The target was small, acid-soluble spore protein H from Bacillales: MMNIQRAQEIAASPVLADVLCNGVPIYIQHVDESKGTARIYSLDEPENEQEVALADLIEQESRQIILPVNNYGTTDTI

The starting binder was a nanobody, numbered sequentially along its chain: QVQLQESGGGLVMTGGSLRLSCAVSGRTSHIFAVAWFRQAPGKEREFVSGMKWGNGNTYSADSVKDRFTISRDKTKNTVYLQMNSLKPEDTAVYYCAAIELSPGVNVFNIEDYDYWGQGTQVTVSS

Computed backbone of the complex, before any changes:
Amino acid sequence: MMNIQRAQEIAASPVLADVLCNGVPIYIQHVDESKGTARIYSLDEPENEQEVALADLIEQESRQIILPVNNYGTTDTI
Amino acid sequence: QVQLQESGGGLVMTGGSLRLSCAVSGRTSHIFAVAWFRQAPGKEREFVSGMKWGNGNTYSADSVKDRFTISRDKTKNTVYLQMNSLKPEDTAVYYCAAIELSPGVNVFNIEDYDYWGQGTQVTVSS
């Protein structure tokens, strides 16, 4: 079950988080705080956008290491 | 397949402005993000500014975030980079690139970019 704050973080993130809805990988396009819903689409059929309750979204463990992305020209700790 | 074509490069004086365009065509529904990278002579290609395709959120390198603005015209599938207050260190070949939808991909990570344009030269003279 996904809370509003986490859903908003995912929607704003430069990383495509691994989120499932009914077992299907999806993209969070927009979060509606007032309704506790998100507009989503599946990664395989991105043309088909739908609105779902945040409670129906499940974030999985990342399959890739999410590294701090270099801020080009800032301190990189190699 | 996605095809990207940059345009709008050229010679401009320090302090000037230039707008780059990236025409995006092909299978655009499966794009996660489009971004601009640049490569100056003798340097590595670096992230400049990017945009998530699905919601329009933008991200910029700290060195350009107050001078460069990425935007999109959805009716034309064209991404723009508005470059203001240009400096000689902005001289580079600018590339447009795109990431396909796949879990774990990152707008900032150059290795995640599947499609690249040919590049357009920007030269900022003193």
């Amino acid at each position: 079950m996904m809370n509003i704050q986490r859903a908003q973080e995912i929607a704003a993130s430069p990383v495509l988080a691994d989120v499932l809805c009914n077992g299907v990988p999806i993209y969070i396009q927009h979060v509606d705080e007032s309704k506790g819903t998100a507009r989503i689409y599946s990664l395989d059929e991105p043309e088909n956008e739908q609105e779902v309750a945040l409670a129906d979204l499940i974030e999985q463990e990342s399959r890739q290491i999410i590294l701090p992305v270099n801020n080009y020209g800032t301190t990189d700790t190699i | 397949q996605v095809q990207l074509q940059e345009s709008g490069g050229g010679l401009v004086m320090t302090g000037g402005s230039l707008r780059l365009s990236c025409a995006v065509s092909g299978r655009t529904s499966h794009i996660f993000a489009v971004a601009w990278f640049r490569q100056a002579p003798g340097k590595e290609r670096e992230f400049v500014s990017g945009m998530k395709w699905g919601n329009g959120n933008t991200y910029s390198a700290d060195s350009v975030k107050d001078r460069f603005t990425i935007s999109r015209d959805k009716t034309k599938n064209t991404v723009y980079l508005q470059m203001n207050s240009l400096k000689p260190e902005d001289t580079a070949v600018y590339y447009c690139a795109a990431i396909e939808l796949s879990p774990g991909v990152n707008v900032f990570n150059i290795e995640d970019y599947d499609y690249w344009g040919q590049g357009t030269q920007v030269t900022v003279s003193s």

All structures and binding outcomes here came from computation, and none was measured.

F32I replaced the binder's CDR1 Phe32, which lay against the target's Pro14, Leu16 and Tyr27. The mutant was predicted to bind far worse than the starting design, the initial reference. No reliable complex emerged, suggesting that a branched aliphatic side chain could not fill in for the flat ring.

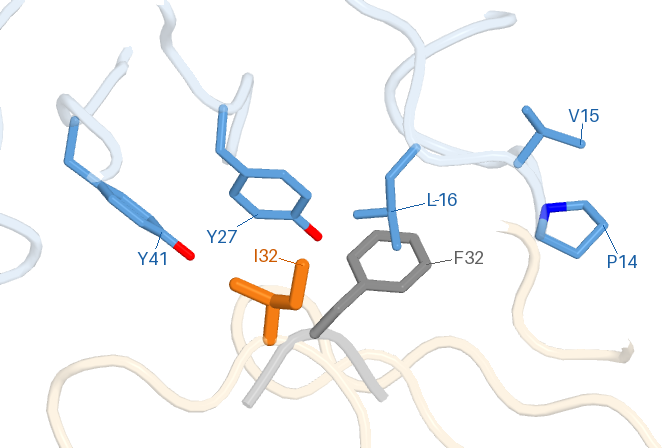
F32I near the target's Pro14, Leu16 and Tyr27, with the old side chain gray, the new one orange and target residues blue. The close-ups each come from a single predicted structure, whose polar contacts are dashed; only those that persist from model to model count as bonds in the text.

L101K and V107R altered CDR3, where Leu101 touched the target's Tyr41, Leu43 and Pro46, and Val107 rested on its Pro14, backbones hydrogen-bonded. With both mutations, predicted affinity fell steeply. The binder found no convincing placement. Charges probably suited these nonpolar surfaces poorly, though either mutation could have been responsible.

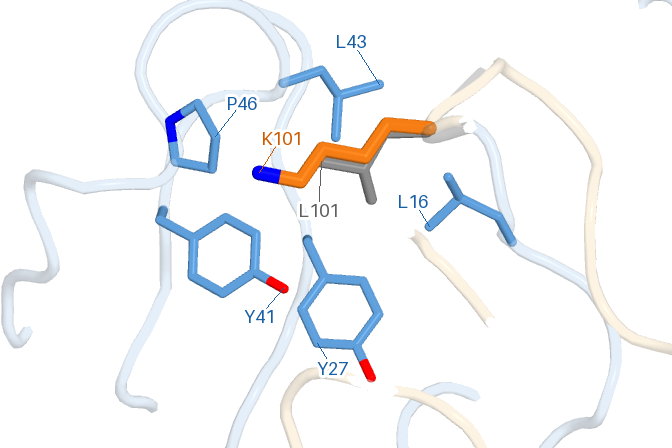
L101K, overlaid on the reference pose, near the target's Tyr41, Leu43 and Pro46.

V107Y put a ring in place of the valine beside the target's Pro14. In the model, this mutant performed worse than the reference. Tyr107 kept both interactions, and the binder's Lys52 reached the target's Tyr27, but the binder's Tyr59 lost its hold on target residues Ala12 to Pro14. The larger ring may have crowded it.

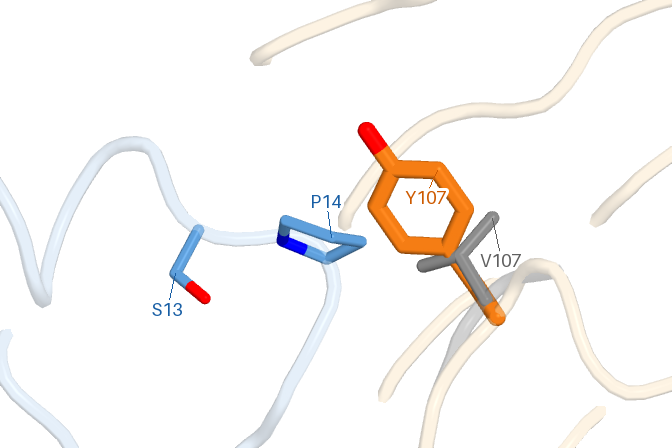
V107Y beside the target's Ser13 and Pro14.

G104I added a side chain to CDR3 Gly104, whose backbone hydrogen-bonded to that of the target's Leu16. The mutant was expected to bind far worse. The bond survived, and only the contact between binder Phe32 and target Pro14 disappeared. That hardly explained so large a drop; perhaps the loop needed glycine's conformational freedom.

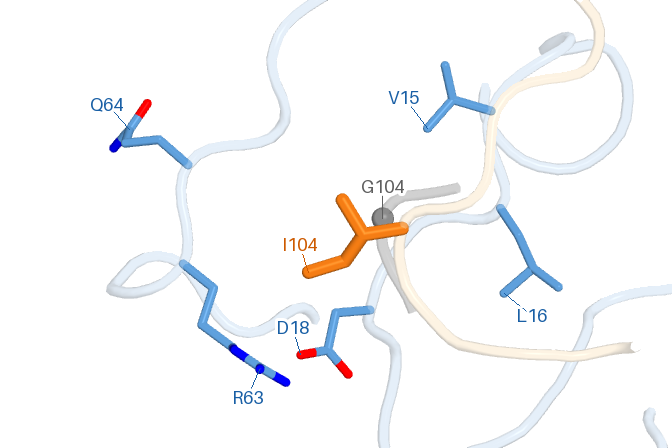
G104I near the target's Val15, Leu16 and Asp18.

V105P changed the neighboring valine, which met the target's Leu16 through both packing and a backbone hydrogen bond. Computed affinity fell. Pro105 retained both, while the binder's Phe32 slipped off the target's Pro14. Proline's constrained backbone may have shifted the loop.

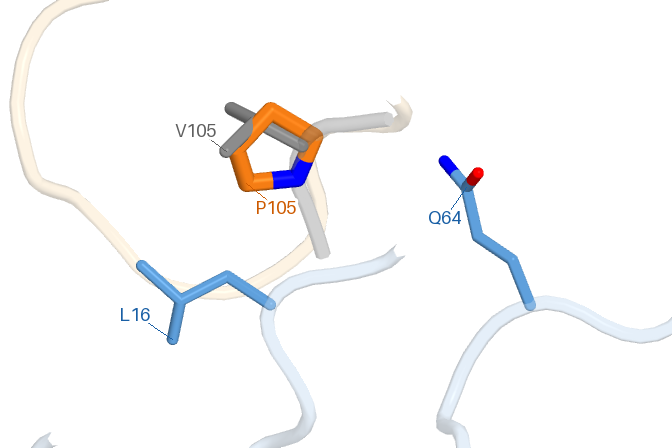
V105P beside the target's Leu16 and Gln64.

F32W enlarged the binder's ring against the target's Pro14, Leu16 and Tyr27. This mutant was predicted to do worse than the reference. Trp32 hydrogen-bonded to the Pro14 backbone and touched Val15, Leu16 and Tyr27, while the binder's Asn55 gained bonds to the target's Tyr27 and Gln29. However, binder His30 lost its bond to target Asp44, and binder Leu101 left target Leu43. The indole seemed to fit only by displacing other parts of the interface.

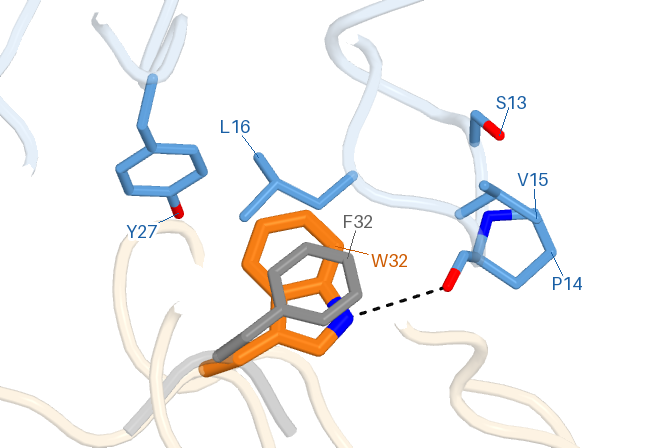
F32W among the target's Pro14, Val15, Leu16 and Tyr27.

H30F replaced CDR1 His30, which hydrogen-bonded to the backbone of the target's Asp44 and leaned on its Pro46. The mutant was predicted to bind better, and it became the reference. Phe30 gave up the bond and lay against both residues. A nonpolar ring, cheaper to strip of water, apparently served this loop better.

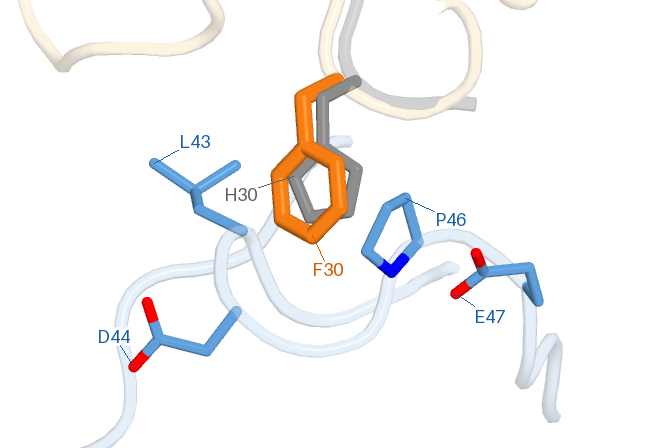
H30F beside the target's Asp44 and Pro46.

G54M and N55L changed CDR2, where the Gly54 backbone hydrogen-bonded to the target's Gln29 and Asn55 to the backbone of its Ala11. Together they lowered predicted affinity. Both bonds vanished as Met54 settled against the target's Tyr27 and Tyr41, and Leu55 against Tyr27 and Gln29. The binder's Phe32 also lost Tyr27. The new packing presumably did not repay these losses, though the mutations were not separated.

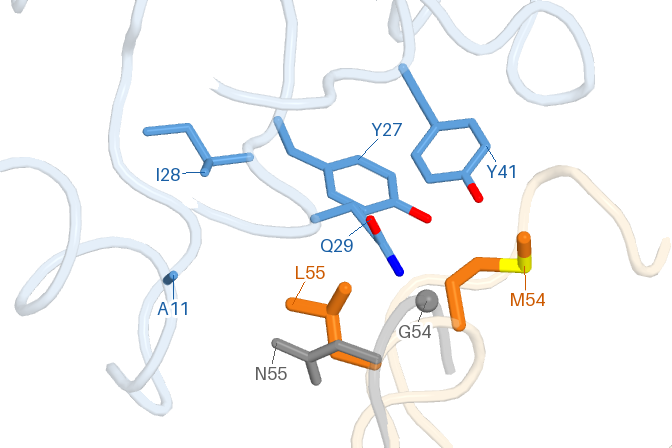
G54M and N55L near the target's Ala11, Tyr27, Gln29 and Tyr41.

L101E put an acid in place of the CDR3 leucine, which now touched the target's Leu43 and Pro46. The mutant fared worse than the reference in the prediction. Glu101 hydrogen-bonded to the target's Tyr41 and kept Leu43 but lost Pro46. The bond probably could not offset placing a charge among hydrophobic residues.

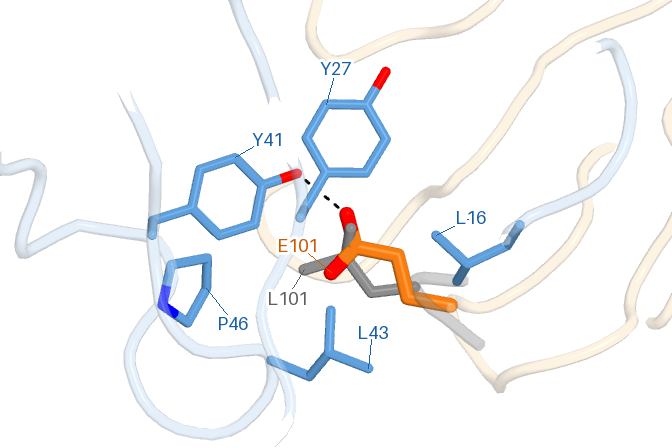
L101E near the target's Tyr41, Leu43 and Pro46.

L101V shortened the same leucine beside the target's Leu43 and Pro46. The mutant was expected to bind worse. Val101 reached only Leu43, so the site seemed to require length as well as hydrophobicity.

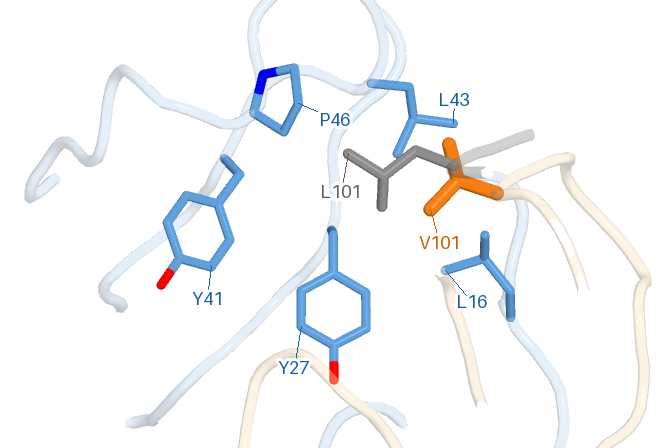
L101V near the target's Leu16, Leu43 and Pro46.

K52L replaced CDR2 Lys52, which hydrogen-bonded to the target's backbone at Ala11 and Ser13. Modelled affinity rose, and this mutant became the reference, retaining H30F. Leu52 only grazed the target's Ala11, Ser13 and Tyr27, and the binder's Tyr59 lost Ser13. Elsewhere, binder Phe32 gained target Val15, and binder Leu101 gained target Leu16. Removing a partly buried charge may have let the hydrophobic center seat more closely.

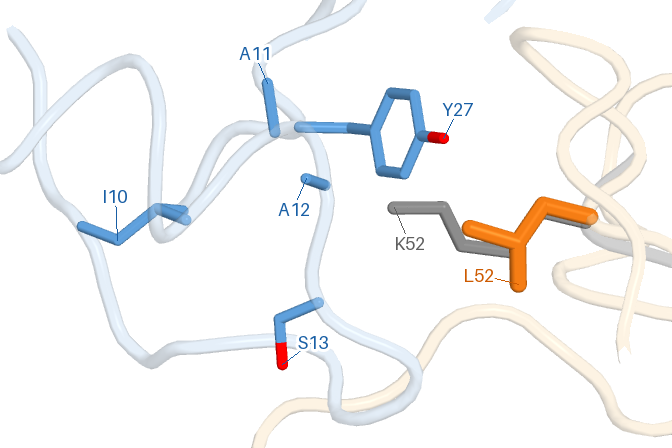
K52L near the target's Ala11, Ser13 and Tyr27.

F32Q made a polar residue of the binder's Phe32, now touching the target's Pro14, Val15, Leu16 and Tyr27. The mutant was computed to perform far worse than the reference. It yielded no trustworthy binding mode, consistent with this patch needing an aromatic ring.

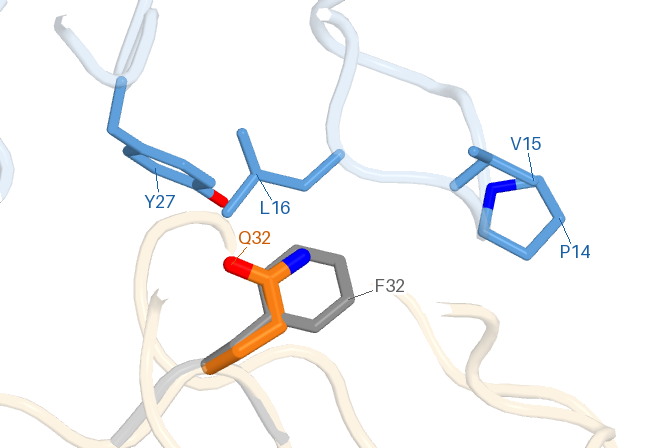
F32Q, overlaid on the reference pose, near the target's Pro14, Val15, Leu16 and Tyr27.

S102L and V107I modified CDR3, where Ser102 only brushed the target's Leu16 and Leu43, and Val107 had its packing and backbone bond with Pro14. The mutant was predicted to bind about as well as the reference, which stayed in place. Contacts were unchanged, so the extra carbon apparently found little to cover.

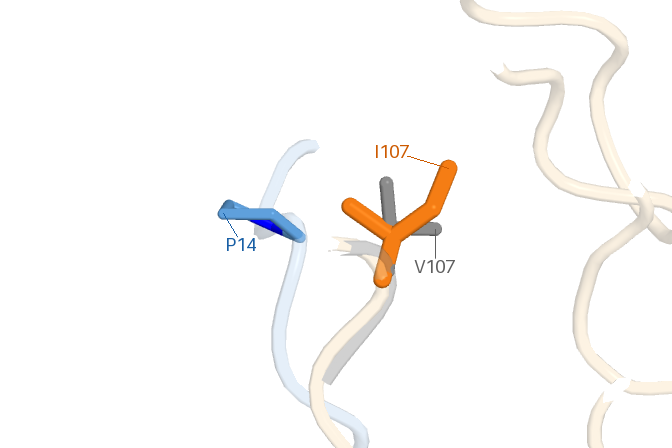
V107I beside the target's Pro14.

N57V and P103V replaced CDR2 Asn57, by now in marginal contact with the target's Ala11 and Ala12, and CDR3 Pro103, which lay against its Asp18 and Leu43. Predicted affinity rose, and both mutations joined the reference. Val57 skimmed Ala12, and Val103 kept only Asp18. The binder's Tyr59 regained its bond to the target's Ser13 backbone, while Phe32 lost the target's Val15. The restored bond may have helped, but neither mutation could be credited individually.

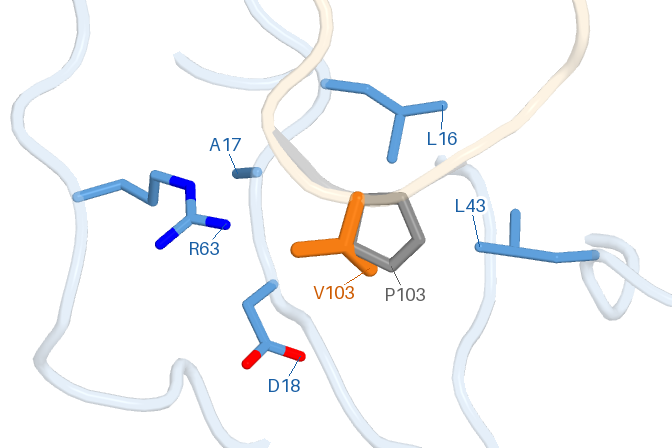
P103V near the target's Asp18 and Leu43, with the old binder overlaid on the new pose.

L101E was tried again, with the binder's leucine now spanning the target's Leu16, Tyr41, Leu43 and Pro46. The mutant did far worse than the reference in the model. No dependable complex formed, perhaps because the more enclosed site left a carboxylate even less access to water.

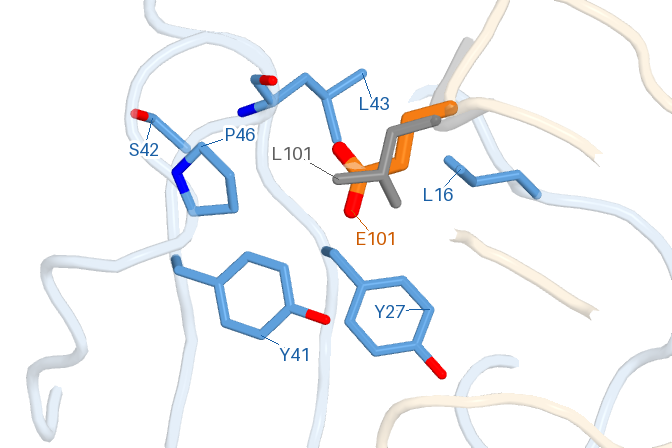
L101E, overlaid on the reference pose, near the target's Leu16, Tyr41, Leu43 and Pro46.

L101F substituted a ring for that leucine among the target's Leu16, Tyr41, Leu43 and Pro46. The mutant was expected to bind far worse. Phe101 traded Pro46 for the target's Tyr27, and the binder's Phe30 lost the target's Asp44. The rigid ring was likely the wrong shape for this site.

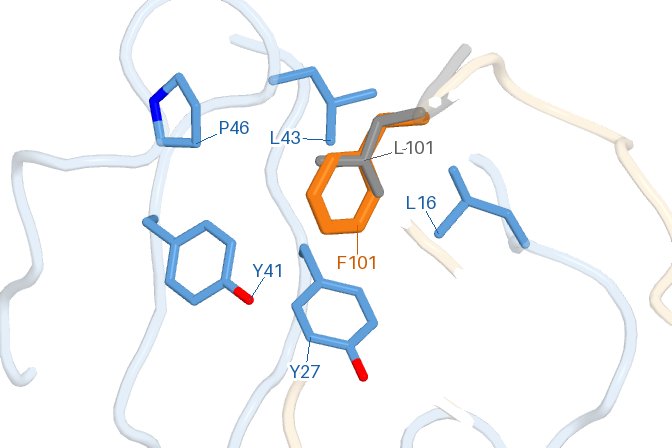
L101F among the target's Leu16, Tyr27, Tyr41, Leu43 and Pro46.

N55Y and Y59N changed CDR2, where Asn55 hydrogen-bonded to the target's backbone at Ala11, and Tyr59 did so at Ala12 and Ser13 while covering Pro14. Computed affinity dropped sharply. Tyr55 lay against the target's Ala11, Ala12 and His30, Asn59 scarcely reached Pro14, and the hydrogen bonds at both positions were gone. Their loss plausibly outweighed the new packing, though each mutation's share was unknown.

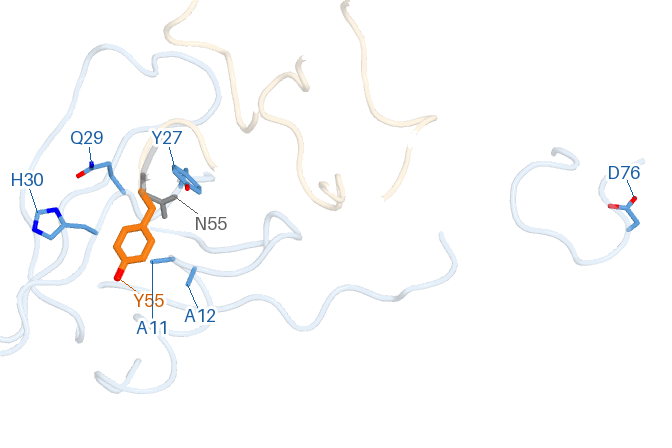
N55Y near the target's Ala11, Ala12 and His30.

The best design carried H30F, K52L, N57V and P103V, and was predicted to bind far better than the start, with a confidently modelled interface: QVQLQESGGGLVMTGGSLRLSCAVSGRTSFIFAVAWFRQAPGKEREFVSGMLWGNGVTYSADSVKDRFTISRDKTKNTVYLQMNSLKPEDTAVYYCAAIELSVGVNVFNIEDYDYWGQGTQVTVSS

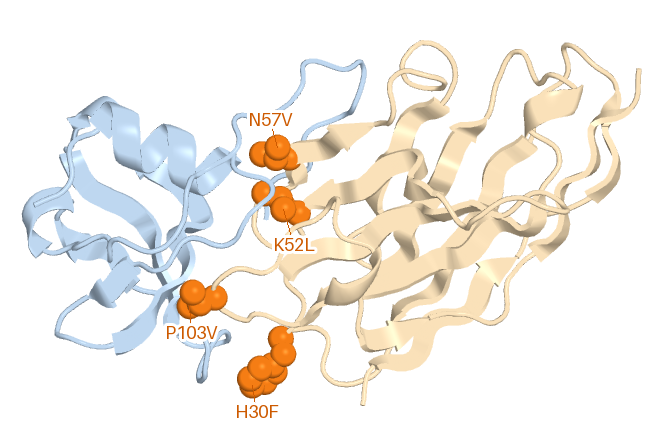
The final complex, with the target pale blue, the binder pale orange and side chains that differed from the start as orange spheres.

The predictions favored a closely fitted hydrophobic center: the binder's Phe32 against the target's Pro14, Leu16 and Tyr27, Leu101 against its Leu16, Tyr41, Leu43 and Pro46, and Phe30 over its Asp44 and Pro46. They also favored keeping binder Gly104, Val105 and a modest aliphatic residue at 107, whose backbones paired with the target's at Leu16 and Pro14. In CDR2, leucine was preferred to lysine at 52, and Gly54, Asn55 and Tyr59 were best retained for their hydrogen bonds, though they were only changed in pairs. Val57 and Val103 were supported only together. The changes to avoid were charge or polarity in the center, a different size or shape at binder positions 32 and 101, bulk at 104 or 107, and proline at 105.